Interviewer: The target is phosphopantetheine adenylyltransferase from Actinomycetes: MSTVVCPGSFDPLTYGHVDIVRRAAQLFDNVIVCVAHNPNKQGLFTVAERLEILQEEFSDIPNVTSDSFAGLLVDYCTNVEACAVVKGIRSNQDYEYELPMAHVNKQLSGIDTIFLPTSPELSFISSSVVKEVVRFGGDASGLVPPIVLKKLLKRL

The starting minibinder is: HRRRRRRSRRMRRYFRILKFYLKAYLRRHRDRENREKVREVLRLIDDADDRNIGEVMDAVREKLGLF

A model of the two together, with the target as the first chain:
Amino acid sequence: MSTVVCPGSFDPLTYGHVDIVRRAAQLFDNVIVCVAHNPNKQGLFTVAERLEILQEEFSDIPNVTSDSFAGLLVDYCTNVEACAVVKGIRSNQDYEYELPMAHVNKQLSGIDTIFLPTSPELSFISSSVVKEVVRFGGDASGLVPPIVLKKLLKRL
Amino acid sequence: HRRRRRRSRRMRRYFRILKFYLKAYLRRHRDRENREKVREVLRLIDDADDRNIGEVMDAVREKLGLF
Repeated sequence: MSTVVCPGSFDPLTYGHVDIVRRAAQLFDNVIVCVAHNPNKQGLFTVAERLEILQEEFSDIPNVTSDSFAGLLVDYCTNVEACAVVKGIRSNQDYEYELPMAHVNKQLSGIDTIFLPTSPELSFISSSVVKEVVRFGGDASGLVPPIVLKKLLKRL
Repeated sequence: HRRRRRRSRRMRRYFRILKFYLKAYLRRHRDRENREKVREVLRLIDDADDRNIGEVMDAVREKLGLF
């Protein structure tokens, strides 16, 4: 039984994230979509709100569960007995930038990082782009799932 | 006390290993923007002590996009 962790802030969840999680769920027996908690930063959504969004968006996929963590990613992965971390990459620069952290995590705990290339049509999407589009009154409906869009409109 | 010191030692070990790979990154890659981000992370790590190491880890993760 293979369990992988898809970590991220998910603040908010985007279609780029959804694509990676759904593809991971096709490749591995269990996927944990895990919100990384940063107590020193006020996010757009609380951790509880992010978990609610994840639970609803992935409710149709029986092998996806949602969780949150603080501290080191590798300690979380060890506690849940995950065999790997799965991350999406949008560019060669993303891969090269992520590689040092993948090495650290492998050295500290033996956990491997698996990179999935983001689908080309989704590669321009990030949580930061979503926040900027919404800040200037733009339409985020093509960038985030409906549950996220609904919650974004309430906060504006 | 003992739990706090354990977490700090684990984070310092994480930072020592991360510094090694970040310095290797600077030797191999030419992208100016990423190199400056890596240098800033190295400075954050150098300023870490037992009192602020959790905050430094959070800042490093934010800067590097580790989630």

Designer: Every structure and outcome here is a prediction, untested by experiment.

Interviewer: How does Y21G+Y25H+L64I+F67T fare?

Designer: It ranks below the start, our initial reference, with no reliable pose. Binder Y21 lay against target P100, H103 and V104, Y25 against E96 and P100, L64 against Y97 and M101, and F67 against P7, G8 and A36. Losing aromatic surface may hurt, but the mutations cannot be separated.

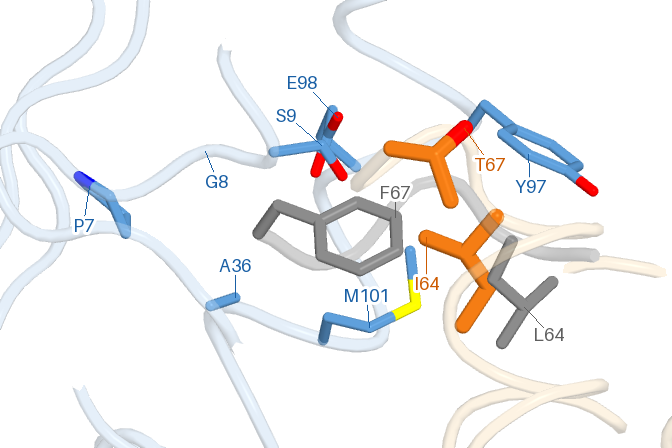
F67T and L64I on the earlier pose near target P7, Y97 and M101, with old side chains gray, new ones orange and target residues blue. Here and below, any dashes link polar atoms that lie close in one sampled model; a bond that most other predictions lack is treated as absent in the text.

Interviewer: What about Y21R+N34R+D58E?

Designer: Computed binding goes down, and placement is uncertain. Arginine replaces a ring that covered a largely nonpolar patch and hydrogen-bonded to target Q107, plausibly a poor trade. The other mutations alter residues touching target Y97 and N38.

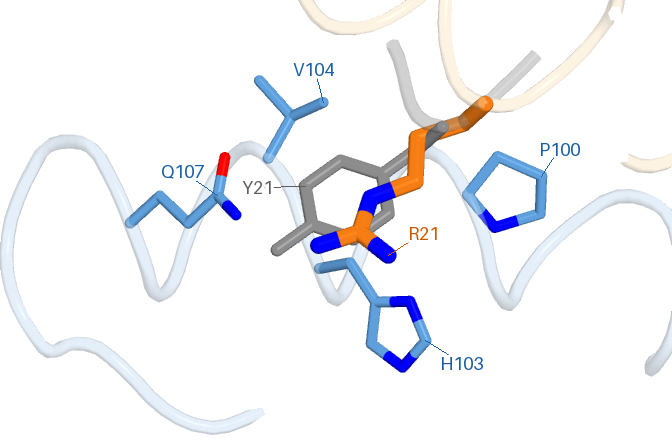
Y21R with target P100, H103, V104 and Q107.

Interviewer: And Y14A+M57V+L64K?

Designer: It scores below the reference, without a dependable pose. Binder Y14 covered target L72, V104 and L108, while M57 met L72 and L64 met M101. Shrinking the first two and charging the third probably weakens hydrophobic packing.

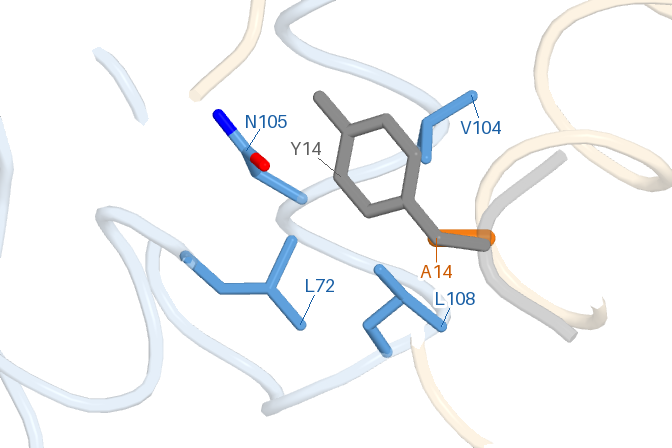
Y14A with target L72, V104 and L108.

Interviewer: What does F67H do alone?

Designer: Computed binding goes up sharply, making this the reference. The binder's terminal residue leaves target P7, G8 and A36 to rest against R90 and S126, hydrogen-bonding to R90. Histidine's polar ring may suit those neighbors. The whole pose also shifts, adding hydrogen bonds from binder R10 to target S109 and binder N34 to target Y97, so the benefit may not be local.

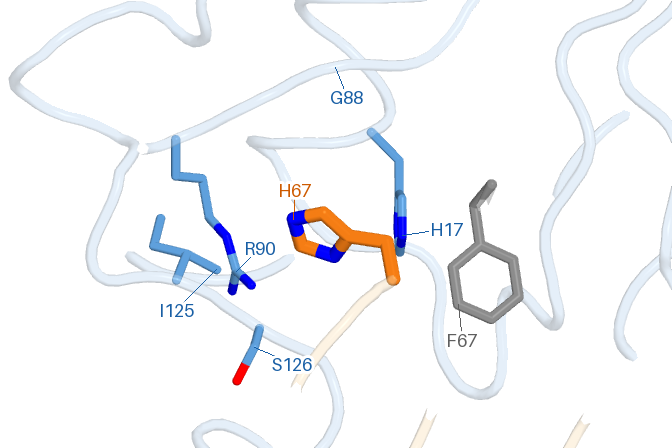
F67H near target R90 and S126, with the old binder laid onto the new pose.

Interviewer: How about Y21S+Y25I+N34F+L66Y?

Designer: This variant ranks far lower. Binder S21 only grazes target P100 and H103 and loses the Q107 hydrogen bond, while F34 cannot keep the one to Y97. As the pose shifts, I25 moves from target Y97 to P100, and Y66 from around Y97 to P7, G8 and A36. Losing the ring at 21 is one likely cost.

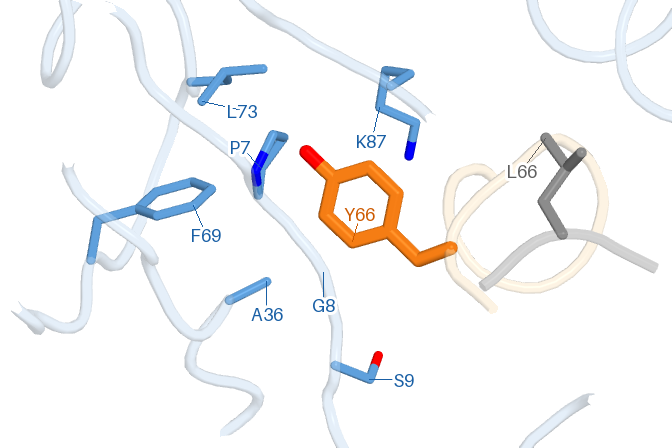
L66Y near target P7, G8 and A36, with the old binder laid onto the new pose.

Interviewer: And N34P+I45L+G54D+H67F?

Designer: Computed binding falls steeply, with no trustworthy pose. The variant undoes the helpful histidine and removes binder N34's hydrogen bond to target Y97. Binder I45 and G54 had little or no target contact, so their part is unclear.

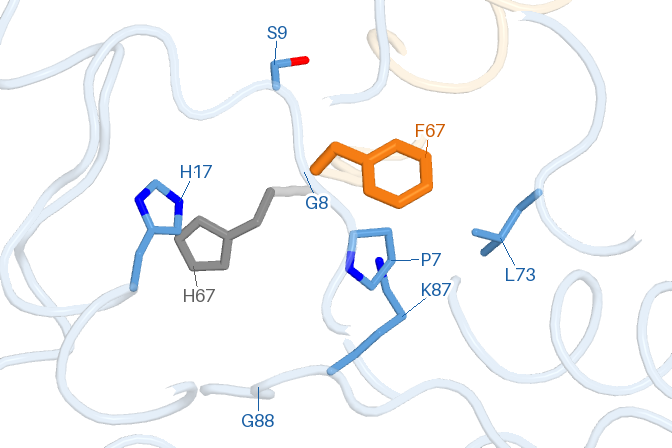
H67F with target P7, G8, H17 and K87.

Interviewer: What happens with M11V+R13W+I17V+E55I?

Designer: It scores far below the reference and has no convincing placement. Binder M11 touched target L72, R13 touched L108, I17 met V104 and Q107, and E55 had a backbone hydrogen bond to N38. The smaller valines may leave gaps, and tryptophan may crowd its neighbors.

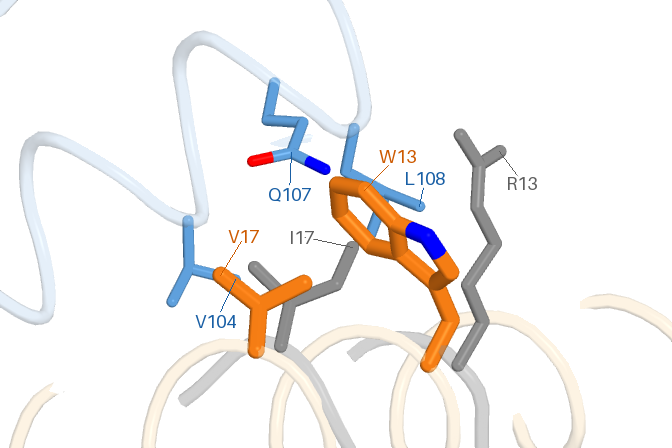
I17V and R13W on the earlier pose, with target V104, Q107 and L108.

Interviewer: And I17L+Y25F+N34A?

Designer: It ranks higher and becomes the reference. Binder L17 keeps target V104 and Q107 and also reaches L108. F25 adds target E96 to its Y97 contact, and A34 still touches Y97 without the hydrogen bond. Closer packing and helix-friendly leucine and alanine could explain the shared gain.

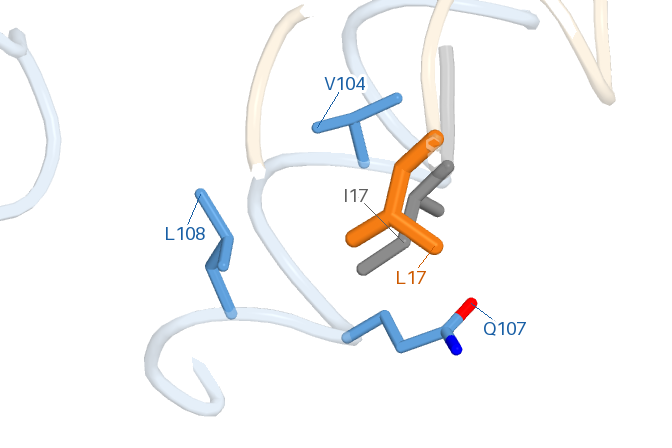
I17L with target V104, Q107 and L108.

Interviewer: How does R10E+Y14W+L18D+L64A compare?

Designer: Computed binding drops heavily, leaving the pose unresolved. Glutamate puts a like charge where binder R10 formed a salt bridge with target D75. Aspartate brings charge to L18's nonpolar site on target P100, M101 and V104. Both look costly, though the larger ring at 14 and smaller residue at 64 may contribute.

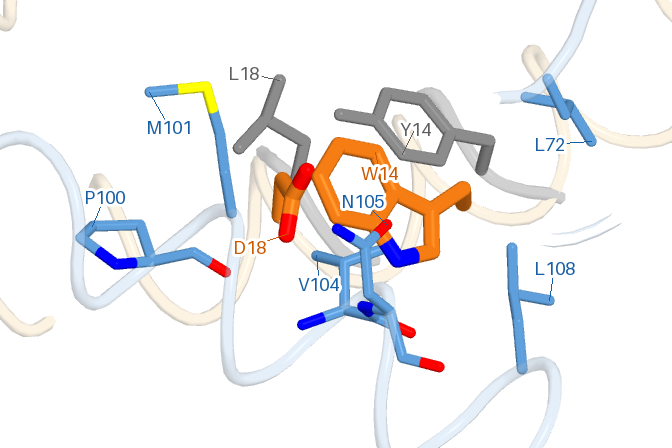
Y14W and L18D on the earlier pose, with target L72, P100, M101 and V104.

Interviewer: What about R10M+Y14F+L17A+D58H?

Designer: This one ranks lower. Binder M10 touches target L72 and L108 but gives up the bonds to D75 and S109. A17 reaches only target V104, and H58 loses hydrogen bonds to S9 and N38. F14 keeps tyrosine's packing partners, so I suspect the other mutations.

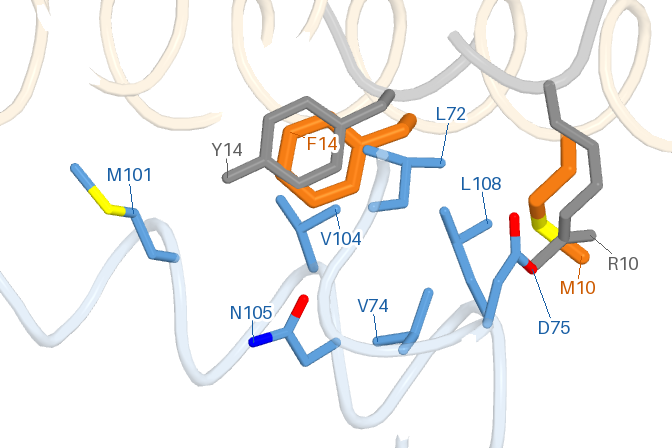
Y14F and R10M with target L72, D75, V104 and L108.

Interviewer: And H29N by itself?

Designer: Computed binding is about level, so the reference stays. Binder H29 hydrogen-bonded to target E96, which asparagine hardly reaches. That loop contact seems dispensable.

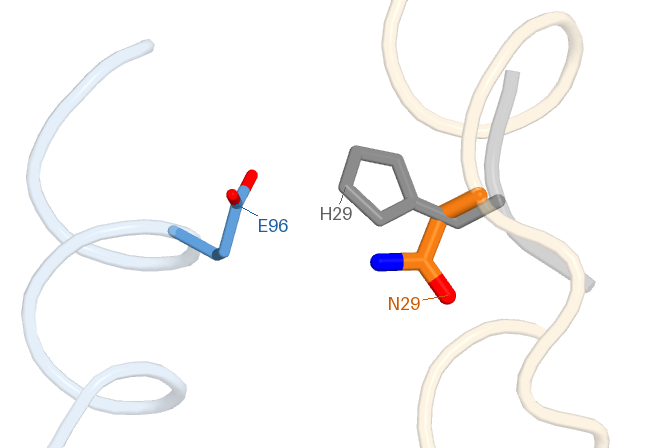
H29N with target E96.

Interviewer: What does D58N do?

Designer: It scores about the same and is not kept. Binder N58 retains the hydrogen bond to target S9 and still touches N38, without bonding to it. Negative charge appears unnecessary here.

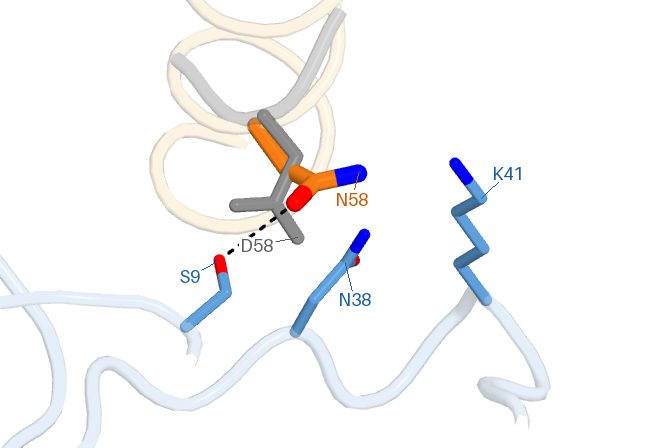
D58N with target S9, N38 and K41.

Interviewer: And A59T+R61F+G65S?

Designer: Computed binding goes down. Binder R61 formed a salt bridge with target E98, despite lying near positive K87; phenylalanine instead meets L72 and M101. S65 loses glycine's backbone hydrogen bond to target R90, and T59 makes no lasting contact. The new packing may not repay the lost polar bonds.

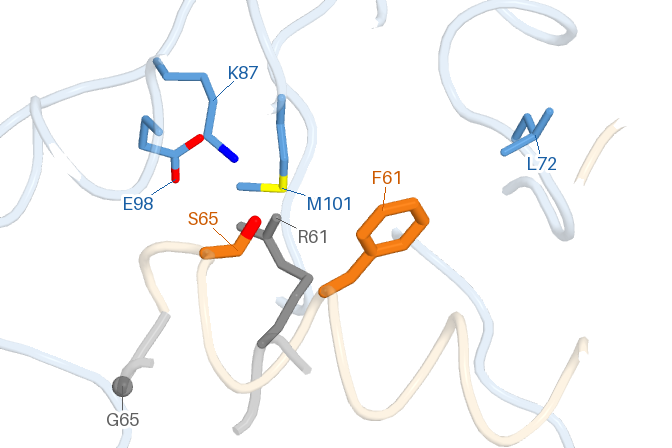
R61F and G65S near target L72, E98 and M101, with the old binder laid onto the new pose.

Interviewer: What about R61H alone?

Designer: It ranks below the reference. Histidine loses the salt bridge to target E98 and merely brushes M101, while binder I53 and M57 also lose contacts. Arginine's reach and charge apparently outweigh any repulsion from target K87.

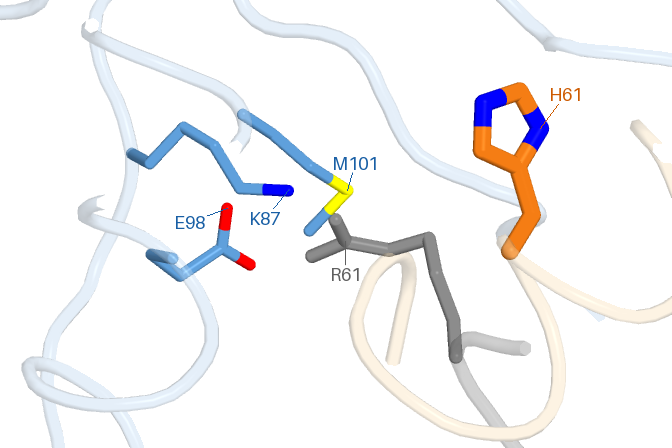
R61H with target K87, E98 and M101.

Interviewer: How does R7Q+K37R+G54V+L66D fare?

Designer: It scores above the reference and replaces it. Binder R37 settles against target Y97, which lysine only skimmed. D66 leaves target D94, Y97 and E98 for light contact with R90 and S128, while Q7 and V54 scarcely touch the target. Elsewhere, binder M11 and M57 pick up target L72. These modest changes do not single out a cause.

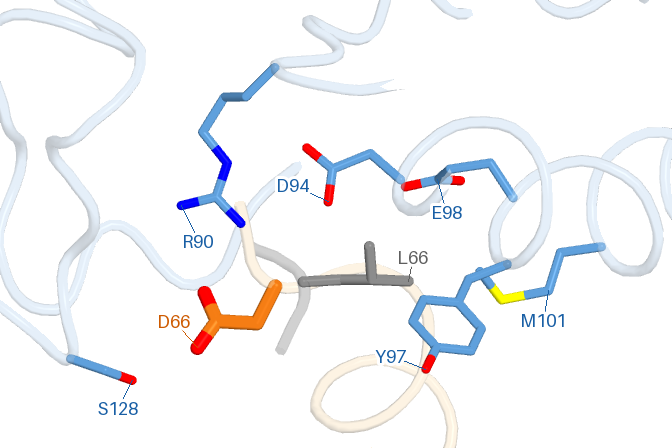
L66D with target R90, D94, Y97 and S128.

Interviewer: And Y21F+A34P+E55D+H67F?

Designer: Computed binding holds roughly steady, so the reference stands. Binder F21 keeps its packing without the hydrogen bond to target Q107, P34 touches Q93 and Y97, and D55 hydrogen-bonds to N38 and N40. In this reference, binder H67 bonds to target D94 and E98; F67 instead meets H17, G88 and R90, with a backbone hydrogen bond to S127. Histidine's advantage may therefore depend on its surroundings, or gains may offset its loss.

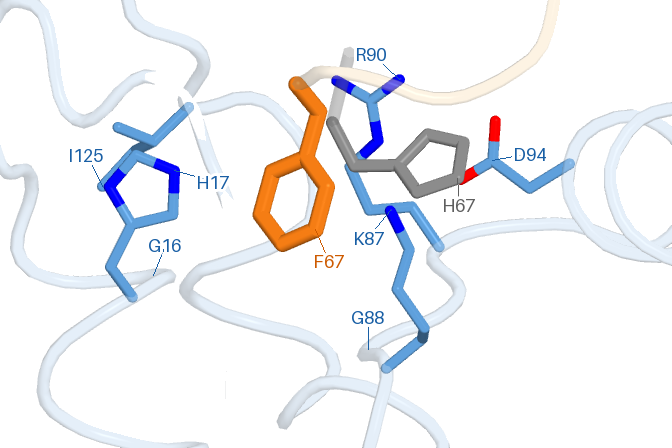
H67F with target H17, G88, R90 and D94.

Interviewer: What does H29N do on this reference?

Designer: The ranking is essentially unchanged. Asparagine again loses the hydrogen bond to target E96 and only grazes it and Q93, suggesting that bond matters little.

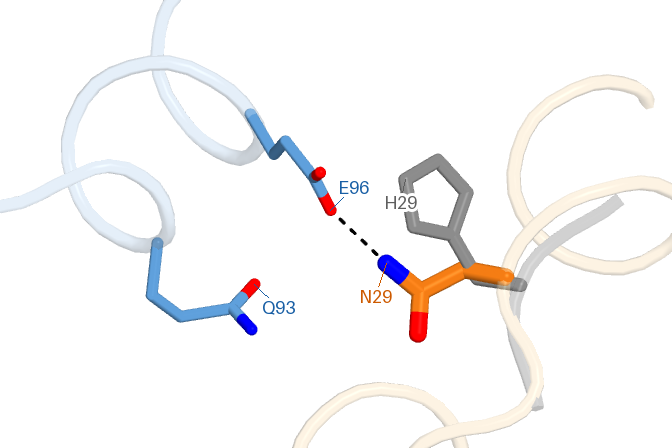
H29N with target Q93 and E96.

Interviewer: Which design is best overall?

Designer: The one carrying F67H, I17L+Y25F+N34A and R7Q+K37R+G54V+L66D, which ranks far above the start with a confidently predicted interface: HRRRRRQSRRMRRYFRLLKFYLKAFLRRHRDREARERVREVLRLIDDADDRNIVEVMDAVREKLGDH

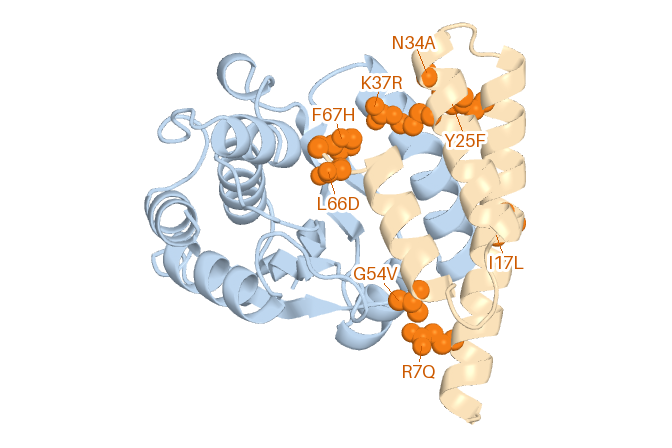
The final complex, with the target pale blue, the binder pale orange and side chains that differ from the start as orange spheres.

Interviewer: What does this target want from a binder?

Designer: The predictions favor a nonpolar face on the binder's first helix, covering target L72, P100, M101, V104 and L108. That means rings at binder 14 and 21 and leucines at 17 and 18. Binder F25, A34, R37 and L64 gather around target Y97.

Around that core, they favor arginine at binder 10, pairing with target D75, and at 61, which reaches target E98 or, in the final design, F69 and the G71 backbone. Histidine at 67 gives the clearest single gain, though phenylalanine is tolerated in one combination. Binder 29 and 58 accept asparagine.

Variants that shrink the core residues, put charge among them or replace either of those arginines rank lower. Most of that evidence comes from combined mutations, so it is firmer for the pattern than for any one position.